Engineer: The surface this nanobody covers is a patch of helices, strands and loops on N-(5'-phosphoribosyl)anthranilate isomerase from Fructilactobacillus lindneri.

Target sequence: MTKIKICGLQTLADVKKCNAIEPDLVGFVFAKSPRQLNFRMAQALRNQLKSEIISVGVFVNTPIGKIQSLVQADIISQVQYYGKLTNEKINDLHQFDARVIQVVSNESEIKQAADAVMFDKSRGRGLIPDHFNVPQTTKSTYLSGGITTKNVVKAIQETHPDVVDVSSGSETNGEKDFTKMQRLTNLVHKFKEKNNEY

Starting binder: QVQLVETGGGLVQAGGSLRLSCAASGNTSGIGPMGWYRQAPGKQRELVAAISSAGRPFYADSVQGRFTISRDNAKNAVYLQMNSLTPEDTAVYFCNARDWGSGSSVILKYYWGQGTQVTVSS

Predicted structure:
Amino acid sequence: MTKIKICGLQTLADVKKCNAIEPDLVGFVFAKSPRQLNFRMAQALRNQLKSEIISVGVFVNTPIGKIQSLVQADIISQVQYYGKLTNEKINDLHQFDARVIQVVSNESEIKQAADAVMFDKSRGRGLIPDHFNVPQTTKSTYLSGGITTKNVVKAIQETHPDVVDVSSGSETNGEKDFTKMQRLTNLVHKFKEKNNEY
Amino acid sequence: QVQLVETGGGLVQAGGSLRLSCAASGNTSGIGPMGWYRQAPGKQRELVAAISSAGRPFYADSVQGRFTISRDNAKNAVYLQMNSLTPEDTAVYFCNARDWGSGSSVILKYYWGQGTQVTVSS
């Protein structure tokens, strides 16, 4: 059963929407971007978020020690990492009981220690691709990049990911849109494996 | 599923000490970090201390140096030694465990105890 991650929460209003909709995961961005949070902002958001909703931290080439402090404070439990990773760095994060989602462009980049892999053709920019694909792997898969209410079912059908990740596709005018968030979550949670039902 | 049972709360005078204990039972093979949260009346629940499965502790600034967290992985138990207590430490203390489940990297479950009252009189 495919799960949904809604990424780029910035405000308590966003958290209240997530508490009502109950996506499986949310994303807090710590990399430089319009959605960037610091430690205190993310802590305030996590404190108001339902405990059953998994919080994922998003990082670009971030020093492991900074990530560890966020994990230890229970602000995040999973690490979505853009940039070079080694099995050693991943194992360091495991010492704090974090799970690591390695962002990759191909199968050869996948580290044995990674807990999951994310494929993001938009490279974090939210551009809509013509087709979705993922390289072959036995690890849990996250699909990201240009996912919207209009294409999420196609994305699941084409790639069969464990998680679909949505950021800008859940927004209107740069703000989290409750109607889009709810529709995305409903489409993902109600998705059935495609069958010929003739 | 996992059940958490706290013990050790109670009434203590300022400057005193208490030791909280929490034991996990049930299917505990996937438990990672364990810890303690507290909630005072009218306030949000806040993290007090946590400890990873590898024994790496974390403390909130407000308790650093006064509280010590430890765990016994063989017993799936976590302990909080609370020294130099002040009335500001008065709260319900909740044990917490996070569990990835056997064989899953996309499922995380949070388990909470029922809570134990700690009251520090002036």

Analyst: The structures and outcomes are all predictions, with no measurements behind them. Numbering runs sequentially along each chain, not by an antibody scheme. Each step is made on, and compared with, the best design so far, called the reference.

Engineer: What happens with S53A+F58L, both in CDR2?

Analyst: The pair is strongly disfavored by the calculation. In the reference, binder Ser53 hydrogen-bonds to target Asp97, and binder Phe58 rests against target Gln72 and Ala73 on a helix. The variant has no reliable placement, and this step cannot separate the two swaps.

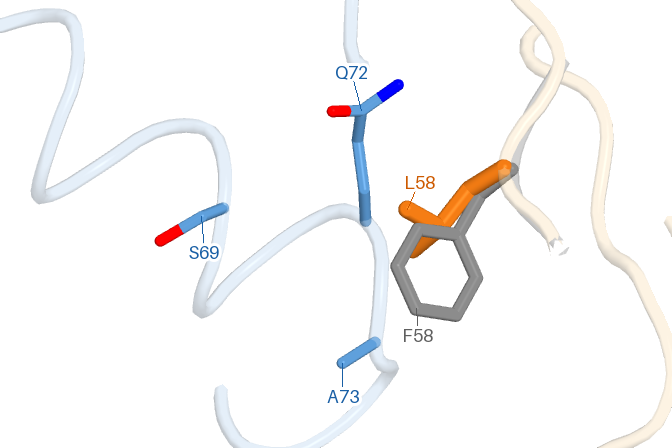
F58L overlaid on the earlier pose, with the old side chain gray, the new one orange, and target Ser69, Gln72 and Ala73 blue. In every panel, a dashed line is a polar contact in that particular model; a bond that most other predictions lack is treated as absent in the text.

Engineer: And G32K+V106I, in CDR1 and CDR3?

Analyst: The calculation favors it, making it the reference. Binder Lys32 lies against target Asp97, which glycine only grazed, putting a positive charge near an acid. The larger Ile106 keeps target Val163 and trades target Tyr142 for Leu25. Either swap could be responsible.

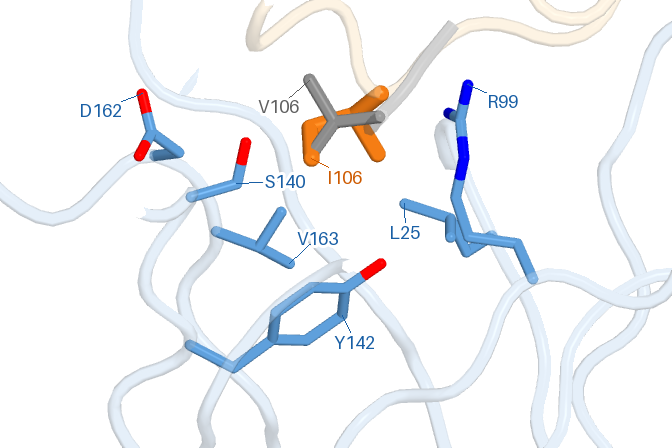
V106I among target Leu25, Tyr142 and Val163.

Engineer: How does S52Y fare in CDR2?

Analyst: It is disfavored. Binder Ser52 hydrogen-bonds to the backbone of target Gln95. Tyrosine contacts target Phe96 and Asp97 but forfeits that bond, and other binder contacts with target Gln72 and Ala73 disappear. The ring may be too bulky here.

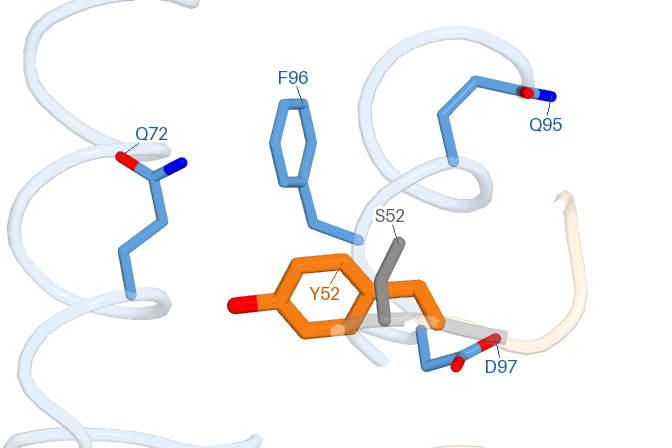
S52Y beside target Gln95, Phe96 and Asp97.

Engineer: What about I106K+Y110F in CDR3?

Analyst: The calculation heavily disfavors them. Lysine abandons the target's nonpolar Leu25 and Val163, plausibly poor company for a charge. Phenylalanine lacks the hydroxyl of binder Tyr110 and loses the hydrogen bond to target Asp74. Both losses may count.

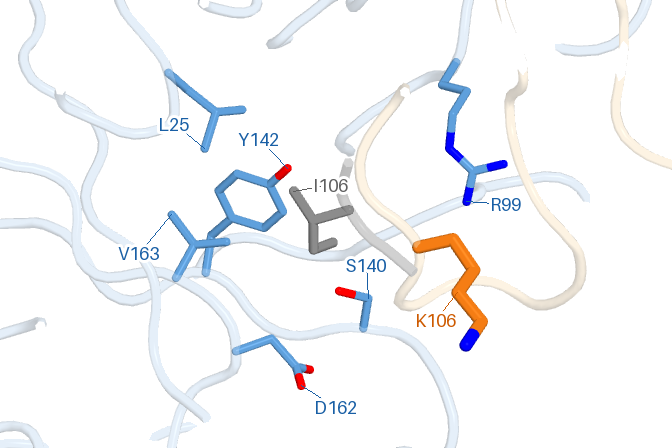
I106K with target Leu25, Arg99 and Val163.

Engineer: Suppose CDR3 takes R98Y+W100R?

Analyst: That comes out disfavored. Binder Arg98 gives up its salt bridge with target Asp74, and the tyrosine bonds to target Ser77. The new Arg100 takes over the bridge but lacks tryptophan's packing along target Asp97, Ala98 and Arg99. Relocating the charge apparently does not compensate.

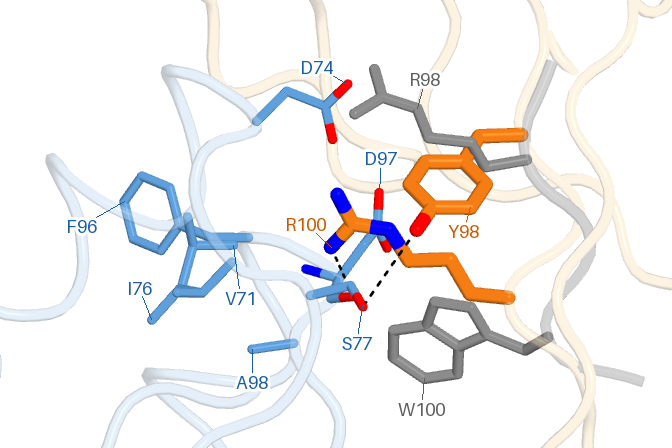
R98Y+W100R near target Asp74, Ser77 and Asp97.

Engineer: What comes of S53G+I107P, in CDR2 and CDR3?

Analyst: It is disfavored by a wide margin, with no dependable pose. Glycine removes the hydroxyl that bonds to target Asp97. Binder Ile107 only brushes target Ile54, but proline could distort CDR3. Which matters more is unclear.

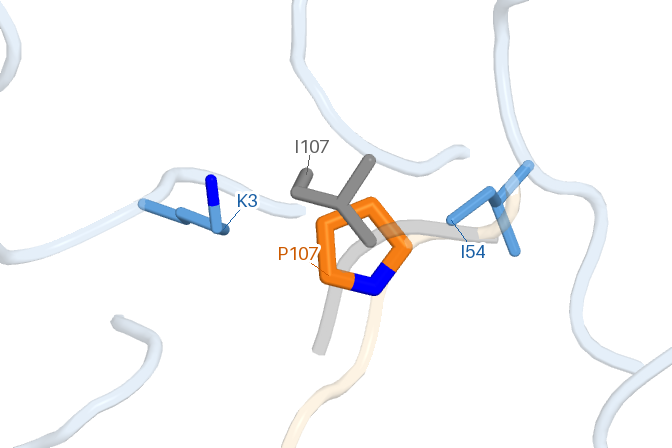
I107P with target Lys3 and Ile54.

Engineer: And F58L alone?

Analyst: The calculation strongly disfavors it and cannot place the binder with confidence. Leucine is still hydrophobic, so the broad ring of binder Phe58 against target Gln72 and Ala73 seems to be what counts. This swap could by itself account for the first step's result.

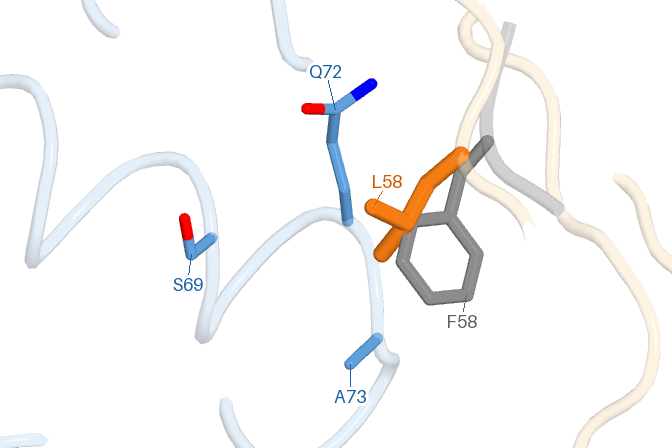
F58L beside target Ser69, Gln72 and Ala73.

Engineer: What does S104R do in CDR3?

Analyst: This swap is favored and joins the reference. Serine offered only a backbone hydrogen bond to target Ser140. Arginine retains it, bonds to the backbones of target Thr138 and Lys139, and forms a salt bridge with target Asp162. Its reach and charge appear to suit these loops.

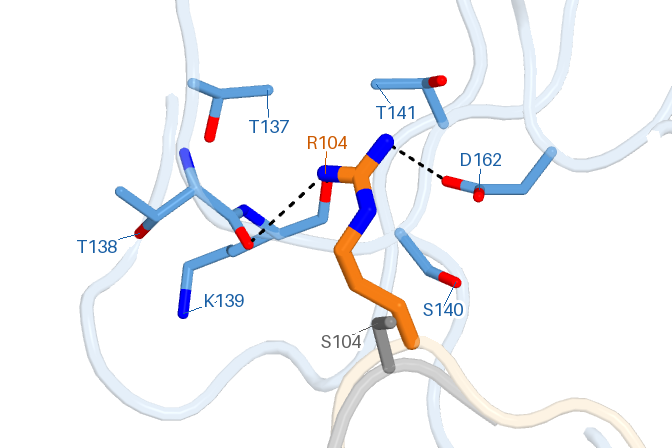
S104R among target Thr138, Lys139, Ser140 and Asp162.

Engineer: How about P33N+I107V, in CDR1 and CDR3?

Analyst: The calculation disfavors the combination. Binder Asn33 adds a backbone hydrogen bond to target Asp97, while Val107, like isoleucine, hardly reaches target Ile54. The cost may lie elsewhere: binder Ile106 loses target Leu25, and binder Gly103 its bond to target Arg99.

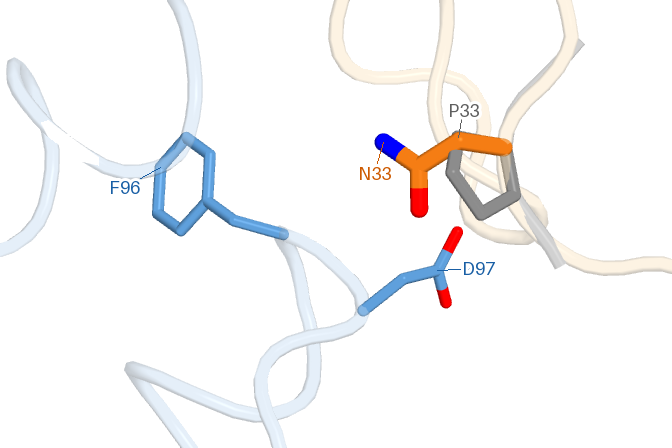
P33N beside target Phe96 and Asp97.

Engineer: And P33I+R56F, in CDR1 and CDR2?

Analyst: They are favored, and both carry forward. Proline touched only target Asp97. Binder Ile33 also reaches target Val71 and Gln72, and its backbone bonds to Asp97, perhaps through the NH that proline lacks. Binder Phe56 keeps arginine's packing against target Gln95 and Phe96 and adds a backbone bond to target Gln72. Neither swap earns sole credit.

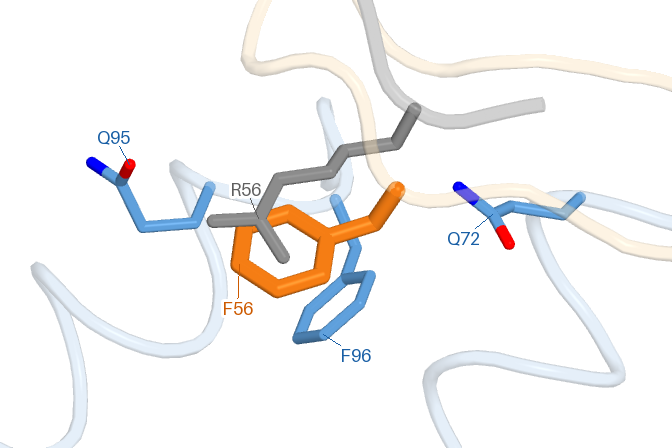
R56F with target Gln72, Gln95 and Phe96.

Engineer: What follows from I33P+R104G?

Analyst: That variant is disfavored by the calculation. Proline lets go of target Val71 and Gln72, while glycine loses the salt bridge to target Asp162 and the bonds to the neighboring loop. Both undo contacts gained in favored steps.

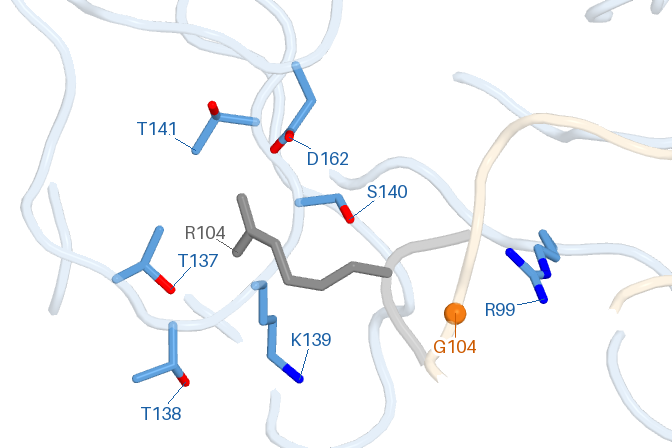
R104G near target Thr138, Lys139 and Asp162.

Engineer: Where does S53I+R98G land?

Analyst: It is sharply disfavored, leaving no trustworthy pose. Isoleucine has no hydroxyl for target Asp97. Glycine cannot replace binder Arg98, which in this reference bridges to target Asp74 and bonds to the backbones of target Val71 and Gln72. Two polar anchors probably go at once.

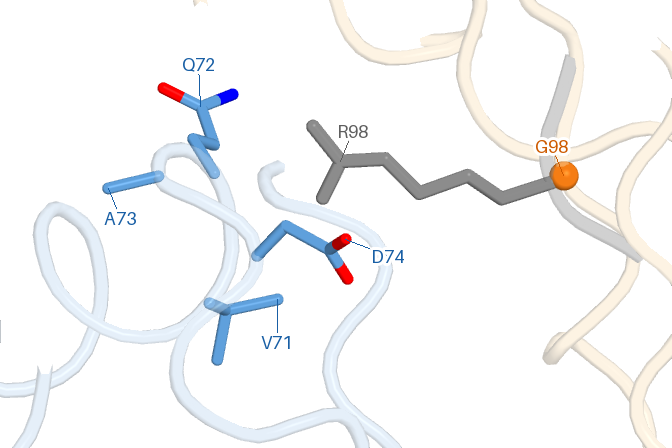
R98G overlaid on the earlier pose, with target Val71, Gln72 and Asp74.

Engineer: What about R98L+I106F?

Analyst: The calculation disfavors it strongly. Leucine loses arginine's salt bridge and hydrogen bonds. Binder Ile106 now sits against target Lys3 and Leu25, whereas phenylalanine merely skims target Arg99. Added hydrophobic bulk seems little use without a matching shape.

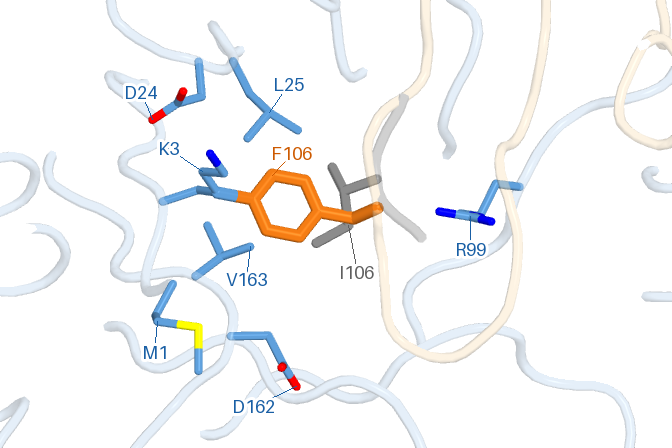
I106F with target Lys3, Leu25 and Arg99.

Engineer: And K32G, back to the starting residue?

Analyst: The reversal is disfavored. Contact with target Asp97 fades, and neighboring binder Ile33 slips off target Val71 and Gln72. This isolates a contribution from lysine, perhaps through its charge or by keeping CDR1 less flexible than glycine does.

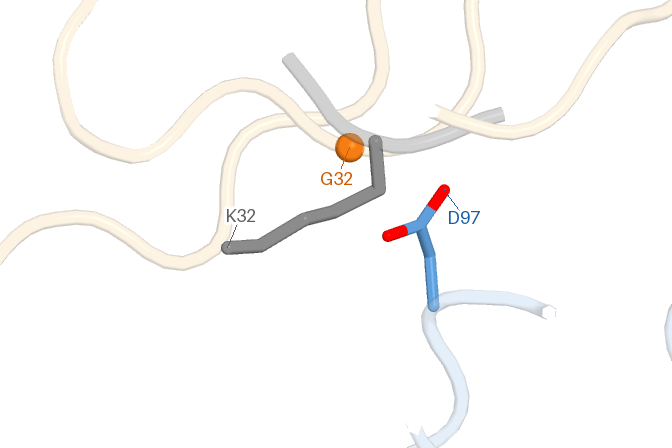
K32G beside target Asp97.

Engineer: How does F56M compare?

Analyst: The calculation is about neutral on it, so the reference stands. Methionine preserves the packing against target Gln95 and Phe96 and the backbone bond to target Gln72. An aromatic ring looks optional here.

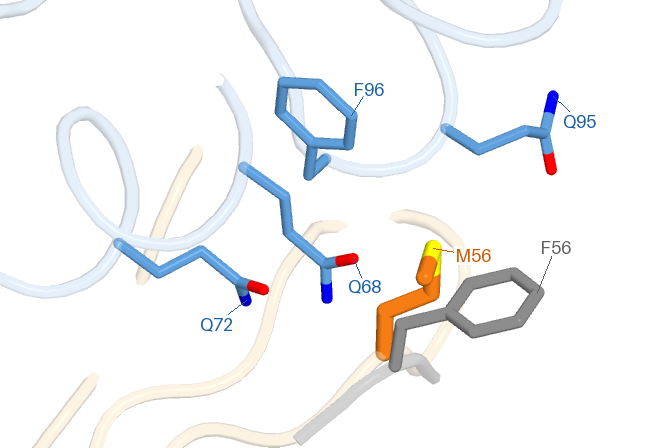
F56M with target Gln72, Gln95 and Phe96.

Engineer: What if CDR2 gets S52R+S53Q?

Analyst: Those swaps are heavily disfavored. Binder Arg52 bonds to the backbone of target Phe96 instead of Gln95, and binder Gln53 finds no lasting partner, losing both of serine's bonds to target Asp97. Binder Ile33 sheds contacts too, suggesting that long side chains crowd this region.

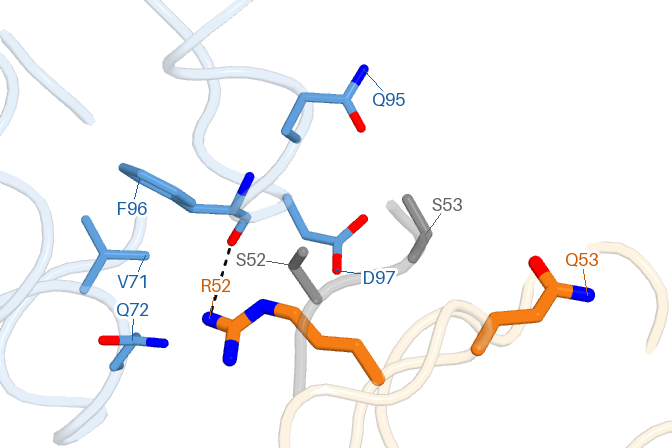
S52R+S53Q near target Gln95, Phe96 and Asp97.

Engineer: And F56K+L108D, in CDR2 and CDR3?

Analyst: The calculation disfavors them. Binder Asp108 stays against target Ile54, as leucine did, and gains a salt bridge with target Arg99. However, binder Lys56 loses the backbone bond to target Gln72, and binder Ile33 loses its packing. The new charge pair apparently does not offset that.

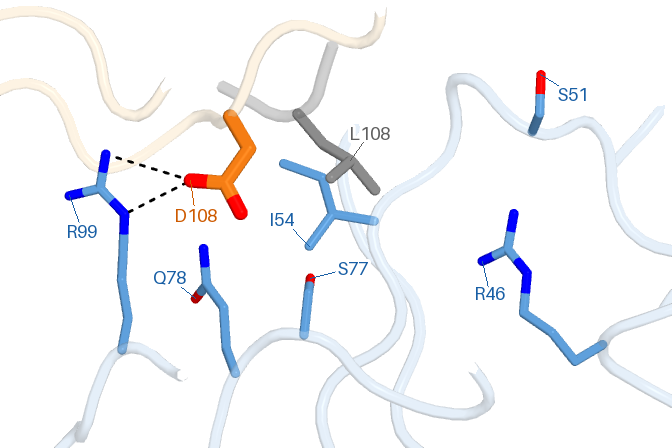
L108D with target Ile54 and Arg99.

Engineer: Which design comes out best overall?

Analyst: The one carrying G32K+P33I+R56F+S104R+V106I. The calculation strongly favors it over the start, and its interface is confidently predicted.

Its sequence: QVQLVETGGGLVQAGGSLRLSCAASGNTSGIKIMGWYRQAPGKQRELVAAISSAGFPFYADSVQGRFTISRDNAKNAVYLQMNSLTPEDTAVYFCNARDWGSGRSIILKYYWGQGTQVTVSS

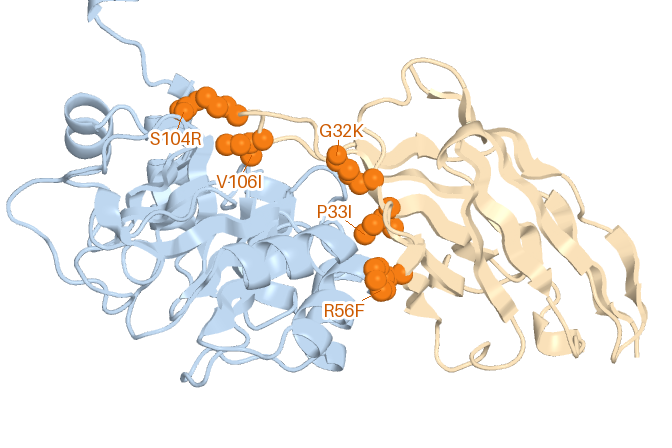
The whole final complex, with the target pale blue, the binder pale orange and side chains that differ from the start as orange spheres.

Engineer: So what does this target want from a binder?

Analyst: The predictions favor polar partners for the target's acids. Target Asp74 takes binder Arg98, Tyr110 and framework Tyr37. Target Asp97 takes binder Ser53 and Lys32, and target Asp162 takes binder Arg104.

They also favor well-fitted packing: the binder's aromatic Phe58 and branched Ile33 against the helix around target Gln72, its Trp100 along target Asp97 and Arg99, and its aliphatic Ile106 near target Leu25. Binder position 56 accepts phenylalanine or methionine. Single swaps support Lys32, Ser52, Phe58 and Arg104 in the binder, while the other preferences rest on paired swaps or contacts alone.

The predictions argue against bulk at binder positions 52 and 53, leucine at 58 and glycine at 32. Designs that replace Ser53 or Arg98, or put lysine or phenylalanine at 106, are also disfavored, as is a new salt bridge that comes with lost packing.